The target is a Sel1-like repeat-containing serine/threonine protein kinase from Catenulispora.

Target sequence: MWHLHEQEHIARWQAAAADGDIEAMLHLAHAAKHHDPAEAERWLRTATDLGSLEAAHKLGVMLCHRGDPETGEDFVHRAAIGGYQDAIATMGQFCERRGDLEGADAWFCKVSADDDSS

Starting binder: QLLLSAKDARELEERVWYAFLYFALFVSDDPFASPEERREKRRERQEKFREFREIFREIRAILAAQ

The predicted pose of the binder on its target:
Amino acid sequence: MWHLHEQEHIARWQAAAADGDIEAMLHLAHAAKHHDPAEAERWLRTATDLGSLEAAHKLGVMLCHRGDPETGEDFVHRAAIGGYQDAIATMGQFCERRGDLEGADAWFCKVSADDDSS
Amino acid sequence: QLLLSAKDARELEERVWYAFLYFALFVSDDPFASPEERREKRRERQEKFREFREIFREIRAILAAQ
């Protein structure tokens, strides 16, 4: 449904991304994920280089999915160290998968602390 | 669960892991959503992370019992 609105905004996002707008880069990566994954990766890498923790997380997950888990986990770890909540939870899942229960608990505890901002 | 073979449990773990990576890759905030809708989506996202964690722990408990 919002895909038609997405198409209407692509040119605007491209212009903003050319000016360094990280949020526009994330929107472009999202728009490209299914039909041009290479373009999605390029926007995620650009946004990551500019300091986006969300982009680093998504790039890391993309690399894990593509069969490069060592590089992918490194990106996720950097996003998690920076405080990005989804990356912290993802690091916890990496620990769970390898059986490191103590590490998993440590990571997931940090997610709960961020969630309690009241 | 207890009825799953070790082979079946490892296979299930791999499928759930792939589902988790897909979820983590494709979950995003809707750029047209209101602030309240975004907060709700983020809460739903965190609940999903918790669900995946519980599933992995359950599968690993089955494997450890082998």
């Amino acid at each position: 449904m919002w895909h038609l609105h997405e198409q209407e905004h692509i040119a605007r996002w491209q212009a903003a991304a050319a000016d360094g707008d990280i949020e526009a880069m994330l929107h472009l990566a999202h728009a490209a994920k299914h039909h041009d994954p290479a373009e999605a990766e390029r926007w995620l890498r650009t946004a990551t280089d500019l300091g986006s923790l969300e982009a680093a997380h998504k790039l890391g997950v993309m690399l894990c999915h593509r069969g490069d888990p060592e590089t992918g986990e490194d990106f996720v770890h950097r996003a998690a160290i920076g405080g990005y909540q989804d990356a912290i939870a993802t690091m916890g899942q990496f620990c769970e998968r390898r059986g490191d229960l103590e590490g998993a608990d440590a990571w997931f505890c940090k997610v709960s602390a961020d969630d309690d901002s009241s | 669960q207890l009825l799953l073979s070790a082979k079946d449990a490892r296979e299930l773990e791999e499928r759930v892991w792939y589902a988790f990576l897909y979820f983590a890759l494709f979950v995003s905030d809707d750029p047209f959503a209101s602030p309240e809708e975004r907060r709700e989506k983020r809460r739903e996202r965190q609940e999903k992370f918790r669900e995946f964690r519980e599933i992995f722990r359950e599968i690993r408990a089955i494997l450890a019992a082998q």

All structures and binding effects here are computed, not measured.

## Variant 1: S28V+R45K

In this model, S28V+R45K appears to leave the binder far worse at binding, with no reliable pose. The binder's loop residue Ser28 originally touches target His30, and Arg45 in its second helix forms a salt bridge with target Asp86. Lysine keeps the charge but has less reach, though either change could be responsible.

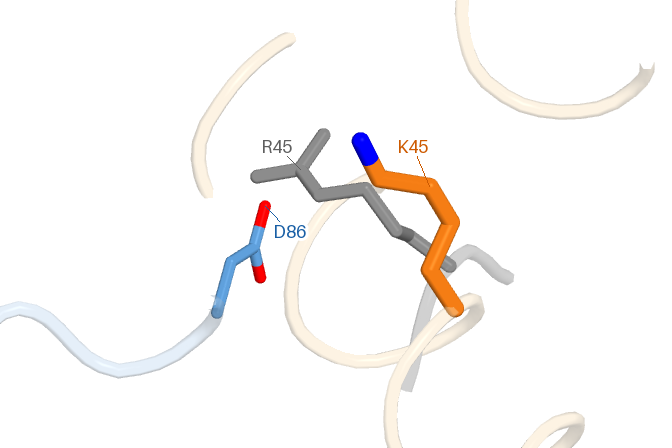
R45K near target Asp86, overlaid on the earlier pose, with the old side chain gray, the new one orange and target residues blue. Only one of the repeated predictions is pictured each time, with dashes for its possible hydrogen bonds; the discussion ignores those that don't recur across predictions.

## Variant 2: F20Y+F49L

Judged against the working design, F20Y+F49L confers diminished predicted binding. In the binder's first helix, Tyr20 keeps phenylalanine's contacts with target Thr90 and Gln93 and adds hydrogen bonds to Thr90. In the second helix, Leu49 still touches target Asp86 but loses Ala89 and a hydrogen bond with Gln93. The added bonds do not carry the pair.

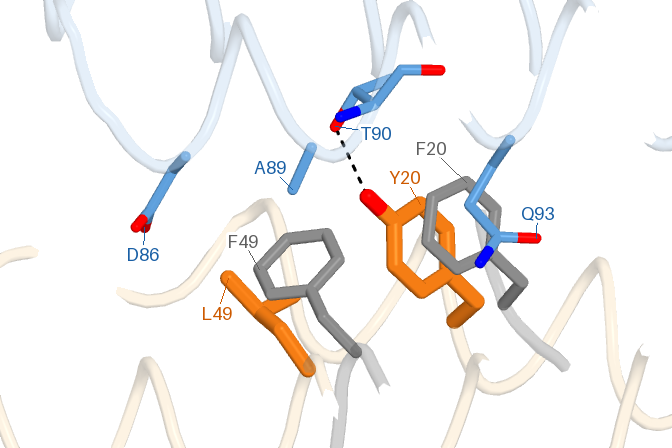
F20Y+F49L with target Asp86, Ala89, Thr90 and Gln93.

## Variant 3: E14Q+F49R

Think of E14Q+F49R as a large predicted downgrade. In the binder's first helix, Gln14 trades a salt bridge with target Arg97 for a hydrogen bond. Arg49 gains a salt bridge with target Asp86 and hydrogen bonds to Thr90 and Gln93, but the pose shifts and binder Phe20 leaves those last two residues. The new polar contacts may come at the expense of packing.

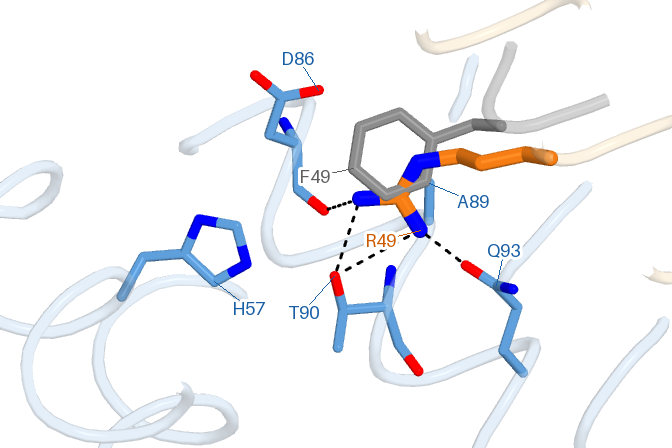
F49R with target Asp86, Ala89, Thr90 and Gln93.

## Variant 4: L21E

Our calculations indicate that L21E strongly disfavors complex formation, and no credible pose emerges. Leu21, in the binder's first helix, normally rests against target Val61, Cys64 and His65. Burying a carboxylate on this largely nonpolar patch is probably too costly.

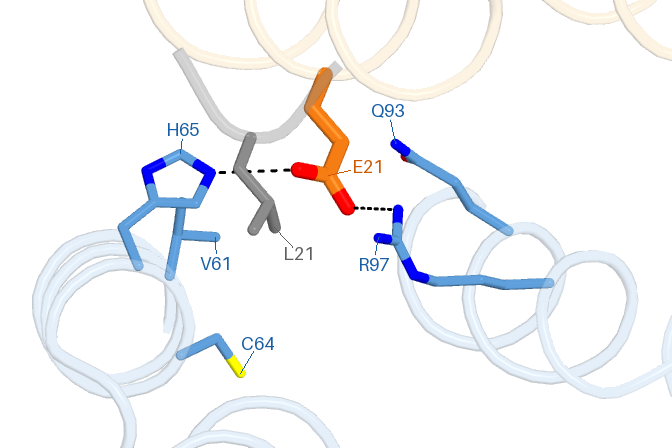
L21E with target Val61, Cys64 and His65.

## Variant 5: F49L

Note: F49L alone is expected to weaken the complex. Binder Leu49 still reaches target Asp86 and Ala89, but the backbone hydrogen bond with Gln93 disappears. The broader aromatic ring probably fills this site better, and its removal could account for variant 2 without any help from F20Y.

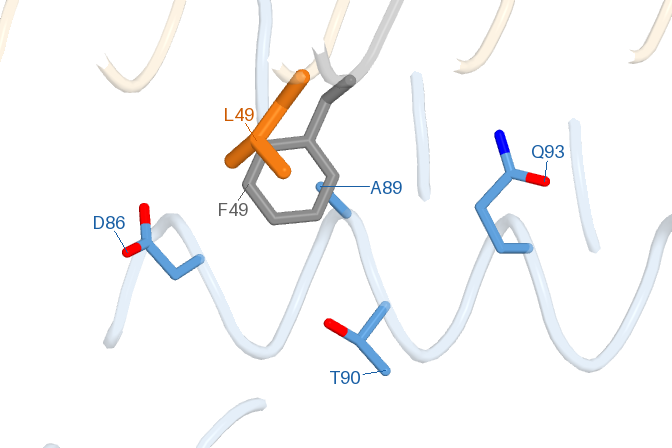
F49L with target Asp86, Ala89 and Gln93.

## Variant 6: F49L+R53H

I'd call F49L+R53H a heavy loser for predicted binding, with no dependable pose. Arg53, in the binder's second helix, starts out forming salt bridges with target Glu96 and Asp105 and lying against Phe108. Histidine is shorter and mostly uncharged. Since F49L alone retains a pose, R53H likely adds the further damage.

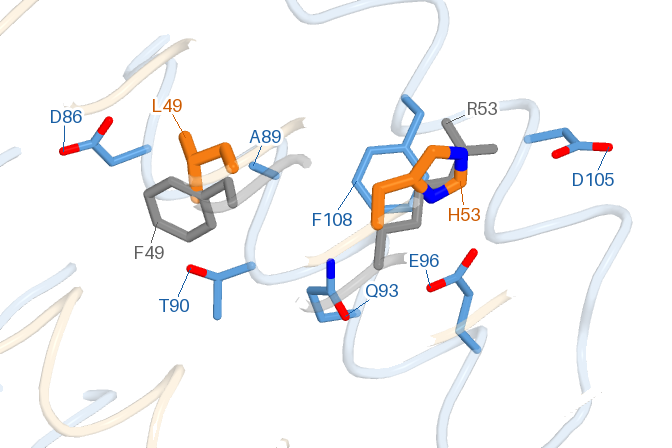
F49L+R53H with target Asp86, Glu96, Asp105 and Phe108.

## Variant 7: Y18S

In this model, Y18S appears to leave the binder better at binding. Tyr18, in the first helix, leans on target His65, whereas serine makes no lasting contact. Elsewhere, binder Glu13 and Arg38 gain salt bridges with target Arg97 and Glu23, respectively, while binder Phe49 loses its hydrogen bond with Gln93. Removing the ring may let the helix settle, but the local contacts do not explain the gain. Y18S enters the working design.

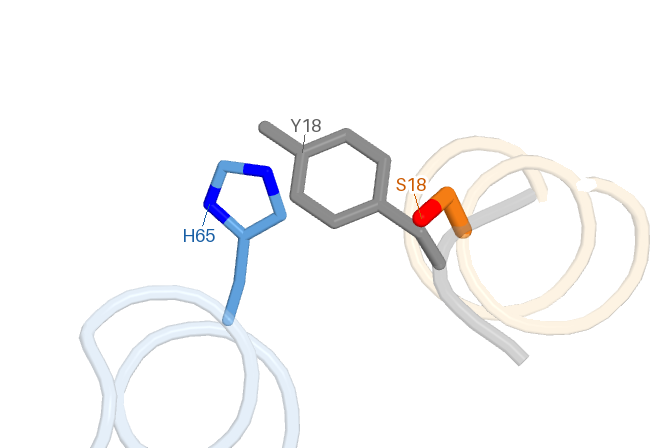
Y18S beside target His65.

## Variant 8: L25F

Against the working design, L25F confers diminished predicted binding. Leu25, late in the binder's first helix, touches target Lys58 and Met62, and its backbone hydrogen-bonds to Lys33 and Lys58. Phenylalanine touches all three but loses those bonds, suggesting that its bulk displaces the backbone.

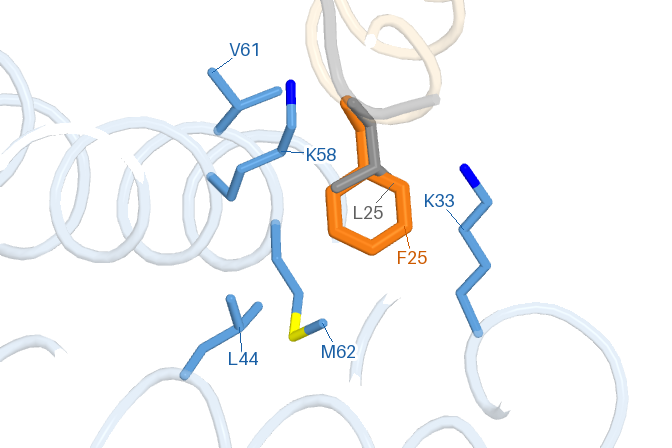
L25F with target Lys33, Lys58 and Met62.

## Variant 9: W17R+R50K

Think of W17R+R50K as a severe predicted downgrade, with no trustworthy pose. Trp17, in the binder's first helix, lies across target Gln93, Phe94 and Arg97, while Arg50 in the second only grazes target Asp115. W17R is the likelier cause, since it removes a broad ring and puts positive charge beside Arg97, but it is not tested alone.

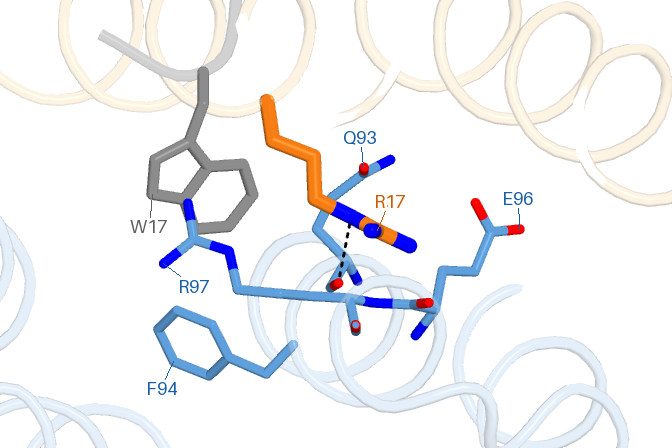
W17R with target Gln93, Phe94 and Arg97.

## Variant 10: L25Q

Our calculations indicate that L25Q is roughly neutral toward complex formation. Binder Gln25 keeps contact with target Met62, reaches Val61 and hydrogen-bonds to His65, but gives up leucine's backbone bonds. The salt bridges gained in variant 7 also go. Gains and losses seem to cancel, and the working design keeps leucine.

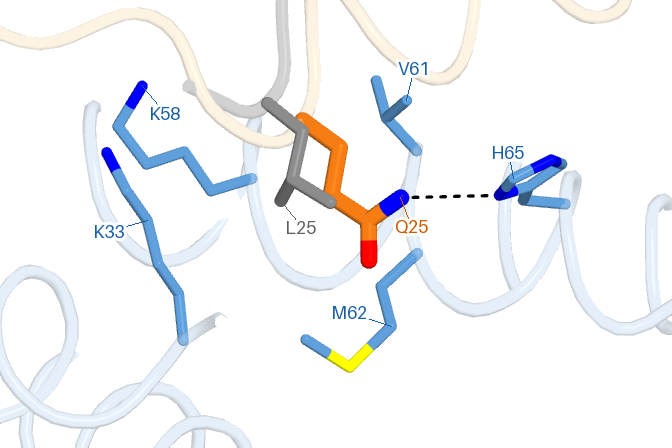
L25Q with target Val61, Met62 and His65.

## Variant 11: E13Y+L25P

Note: E13Y+L25P is expected to strengthen the complex. In the binder's first helix, Tyr13 lies against target Arg97 in place of glutamate's salt bridge. The pose shifts, and Pro25 meets target His57 and Val61 instead of Lys33, Lys58 and Met62. Binder Ser18 now hydrogen-bonds to target His65 and binder Tyr22 engages target Lys33, while binder Ala24 loses its contacts. Proline may reshape the helix end, though neither change can take sole credit. Both join the working design.

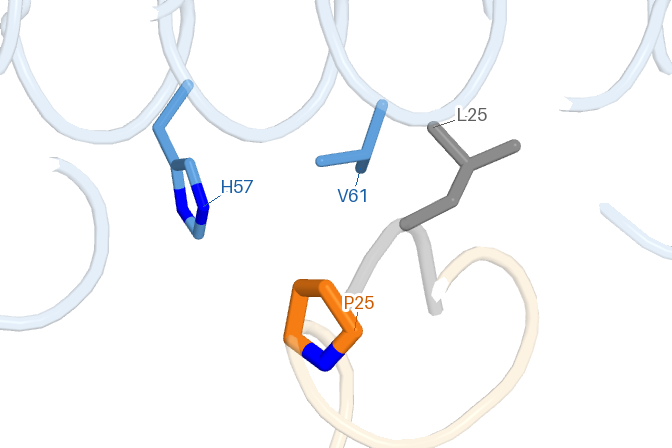
L25P with target His57 and Val61, the old binder overlaid on the new pose.

## Variant 12: Y22D+V27A

I'd call Y22D+V27A a big loser for predicted binding. Tyr22, in the binder's first helix, spans target Lys33, His34 and His65, hydrogen-bonding to the first two. Aspartate manages only a hydrogen bond to His65, and binder Ser18 loses its own. Binder loop position 27 makes no steady contact before or after, so the missing ring is the likelier cause.

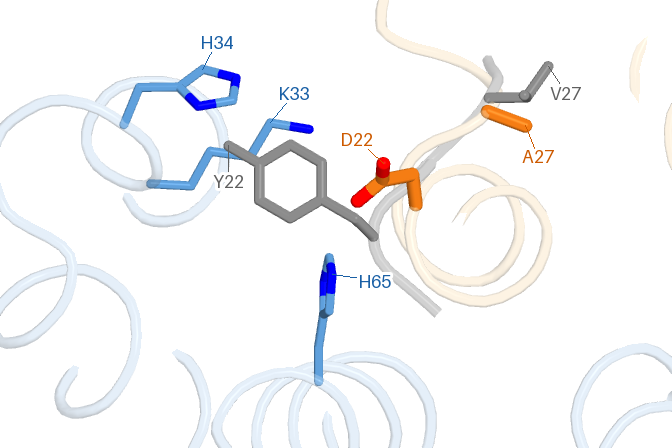
Y22D+V27A with target Lys33, His34 and His65.

## Variant 13: F32E+F56T

In this model, F32E+F56T appears to leave the binder much worse at binding, without a convincing pose. The binder's loop residue Phe32 normally touches target His9, and Phe56 in its second helix touches target Gln93. Smaller polar side chains probably cannot replace that packing, but their separate effects are unknown.

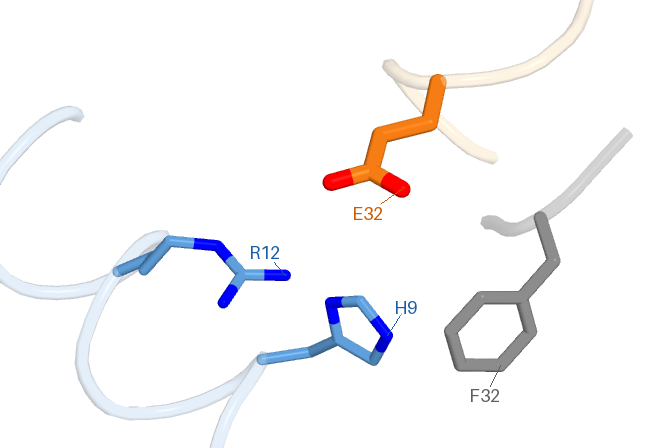
F32E near target His9 and Arg12, overlaid on the earlier pose.

## Variant 14: S18Y+R53F

Judged against the working design, S18Y+R53F confers sharply diminished predicted binding, and the pose becomes unreliable. Restoring binder Tyr18 replaces the serine that hydrogen-bonds to target His65. Binder Arg53 now rests on target Phe108, and phenylalanine removes its charge near target Glu96. Variants 6 and 7 give reason to suspect both changes.

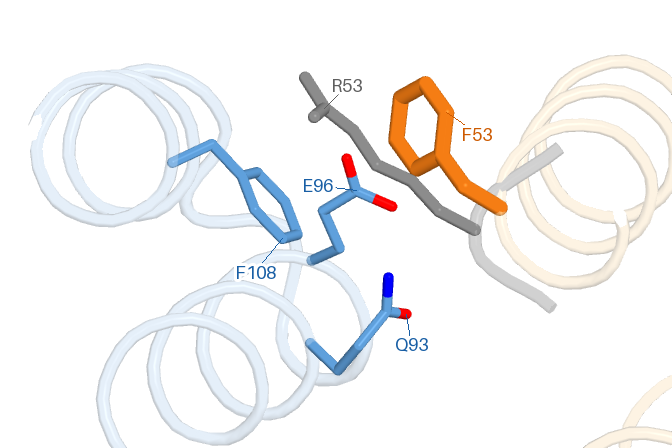
R53F near target Gln93, Glu96 and Phe108, overlaid on the earlier pose.

## Variant 15: P31E+F56L

Think of P31E+F56L as a major predicted downgrade, with no well-defined pose. The binder's loop residue Pro31 normally nestles against target Trp13 and His27, and glutamate may both loosen the loop and suit those rings poorly. F56L also removes the binder ring touching target Gln93, so the cause is not isolated.

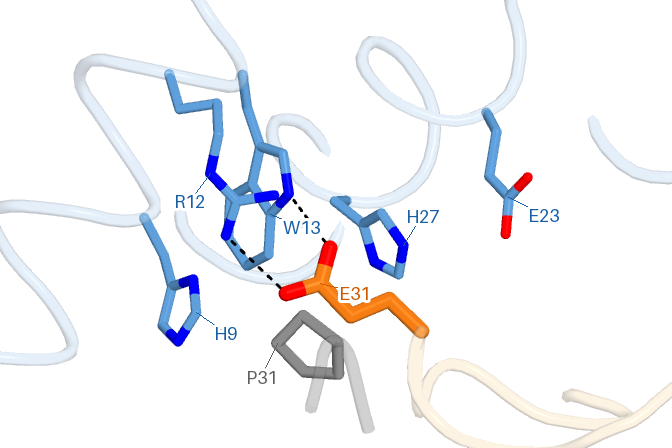
P31E with target Trp13 and His27.

## Variant 16: Y22N

Our calculations indicate that Y22N strongly disfavors complex formation. Binder Asn22 loses tyrosine's hold on target Lys33 and His34 and only brushes His65. The pose shifts, and binder Ser18 and Pro25 lose target His65 and His57, respectively. Taken with variant 12, this suggests that a short side chain, charged or neutral, cannot stand in for the ring.

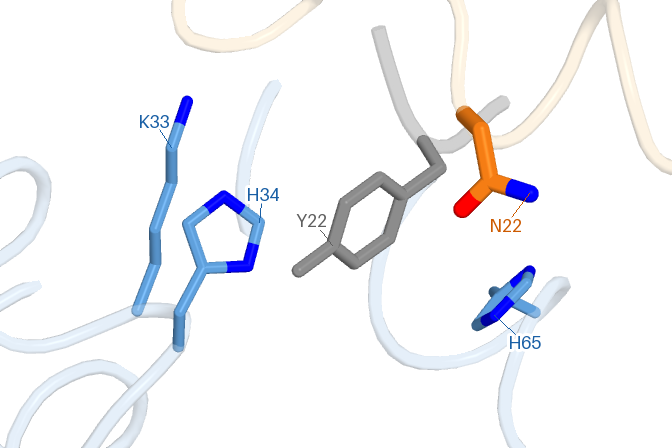
Y22N with target Lys33, His34 and His65.

## Variant 17: P25F+F56L

Note: P25F+F56L is expected to weaken the complex. Binder Phe25 swaps proline's contacts with target His57 and Val61 for Leu44, Lys58 and Met62, while binder Tyr22 loses packing against Lys33 and His65. Binder Leu56 hardly reaches target Gln93. A pose survives despite F56L, which points toward P31E as a contributor in variant 15.

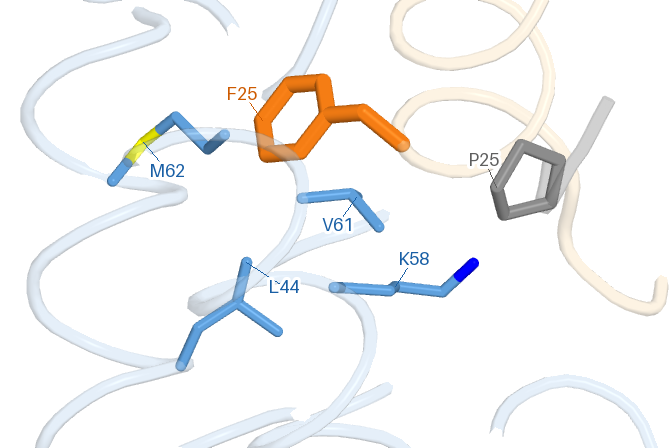
P25F with target Leu44, Lys58 and Met62, the old binder overlaid on the new pose.

## Variant 18: P25F

I'd call P25F alone a loser for predicted binding. Binder Phe25 touches target Lys33, Lys58, Val61 and Met62 but leaves His57. Binder Ser18 loses its bond to target His65, and binder Tyr22 loses Lys33. As in variant 8, the ring seems to add contacts while disturbing others, which could also explain variant 17.

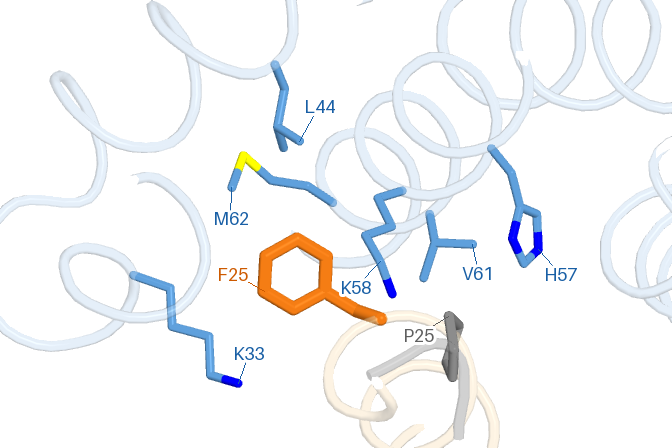
P25F with target Lys33, His57, Lys58, Val61 and Met62.

## Final design

The best design is variant 11, carrying E13Y+Y18S+L25P. It is predicted to bind better than the start, with a confidently modelled interface.

Final binder: QLLLSAKDARELYERVWSAFLYFAPFVSDDPFASPEERREKRRERQEKFREFREIFREIRAILAAQ

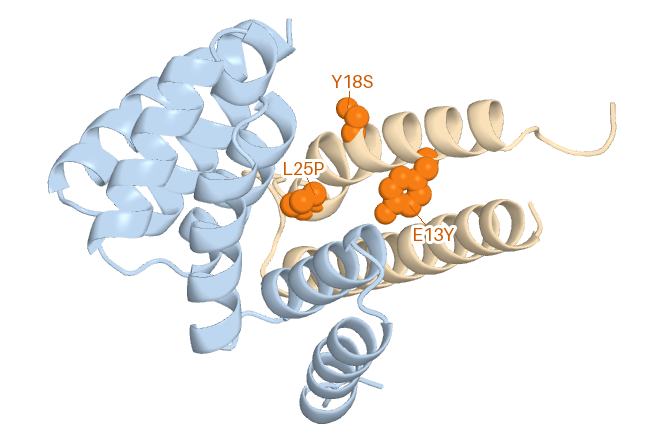
The final complex, with the target pale blue, the binder pale orange and the changed side chains as orange spheres.

## What the target wants

The predictions favor broad packing from the binder's first helix. The clearest needs are nonpolar Leu21 against target Val61, Cys64 and His65, and aromatic Tyr22 across target Lys33, His34 and His65. Binder position 18 prefers serine to tyrosine. Compact Pro25 beside target His57 and Val61 is favored together with Tyr13 against target Arg97.

On the second helix, the predictions favor aromatic Phe49 over target Asp86 and Ala89. Paired changes give more tentative support for keeping binder Trp17 against target Phe94, Arg53 against target Phe108, and loop residues Pro31 and Phe32 against target Trp13 and His9. The final model also retains salt bridges from binder Glu14, Arg45 and Arg57 to target Arg97, Asp86 and Glu96, respectively.

The calculations argue against an acid at binder position 21, short polar side chains at 22, phenylalanine at 25 and leucine at 49. Extra contacts at one position are no guarantee of better predicted binding when neighboring residues lose theirs.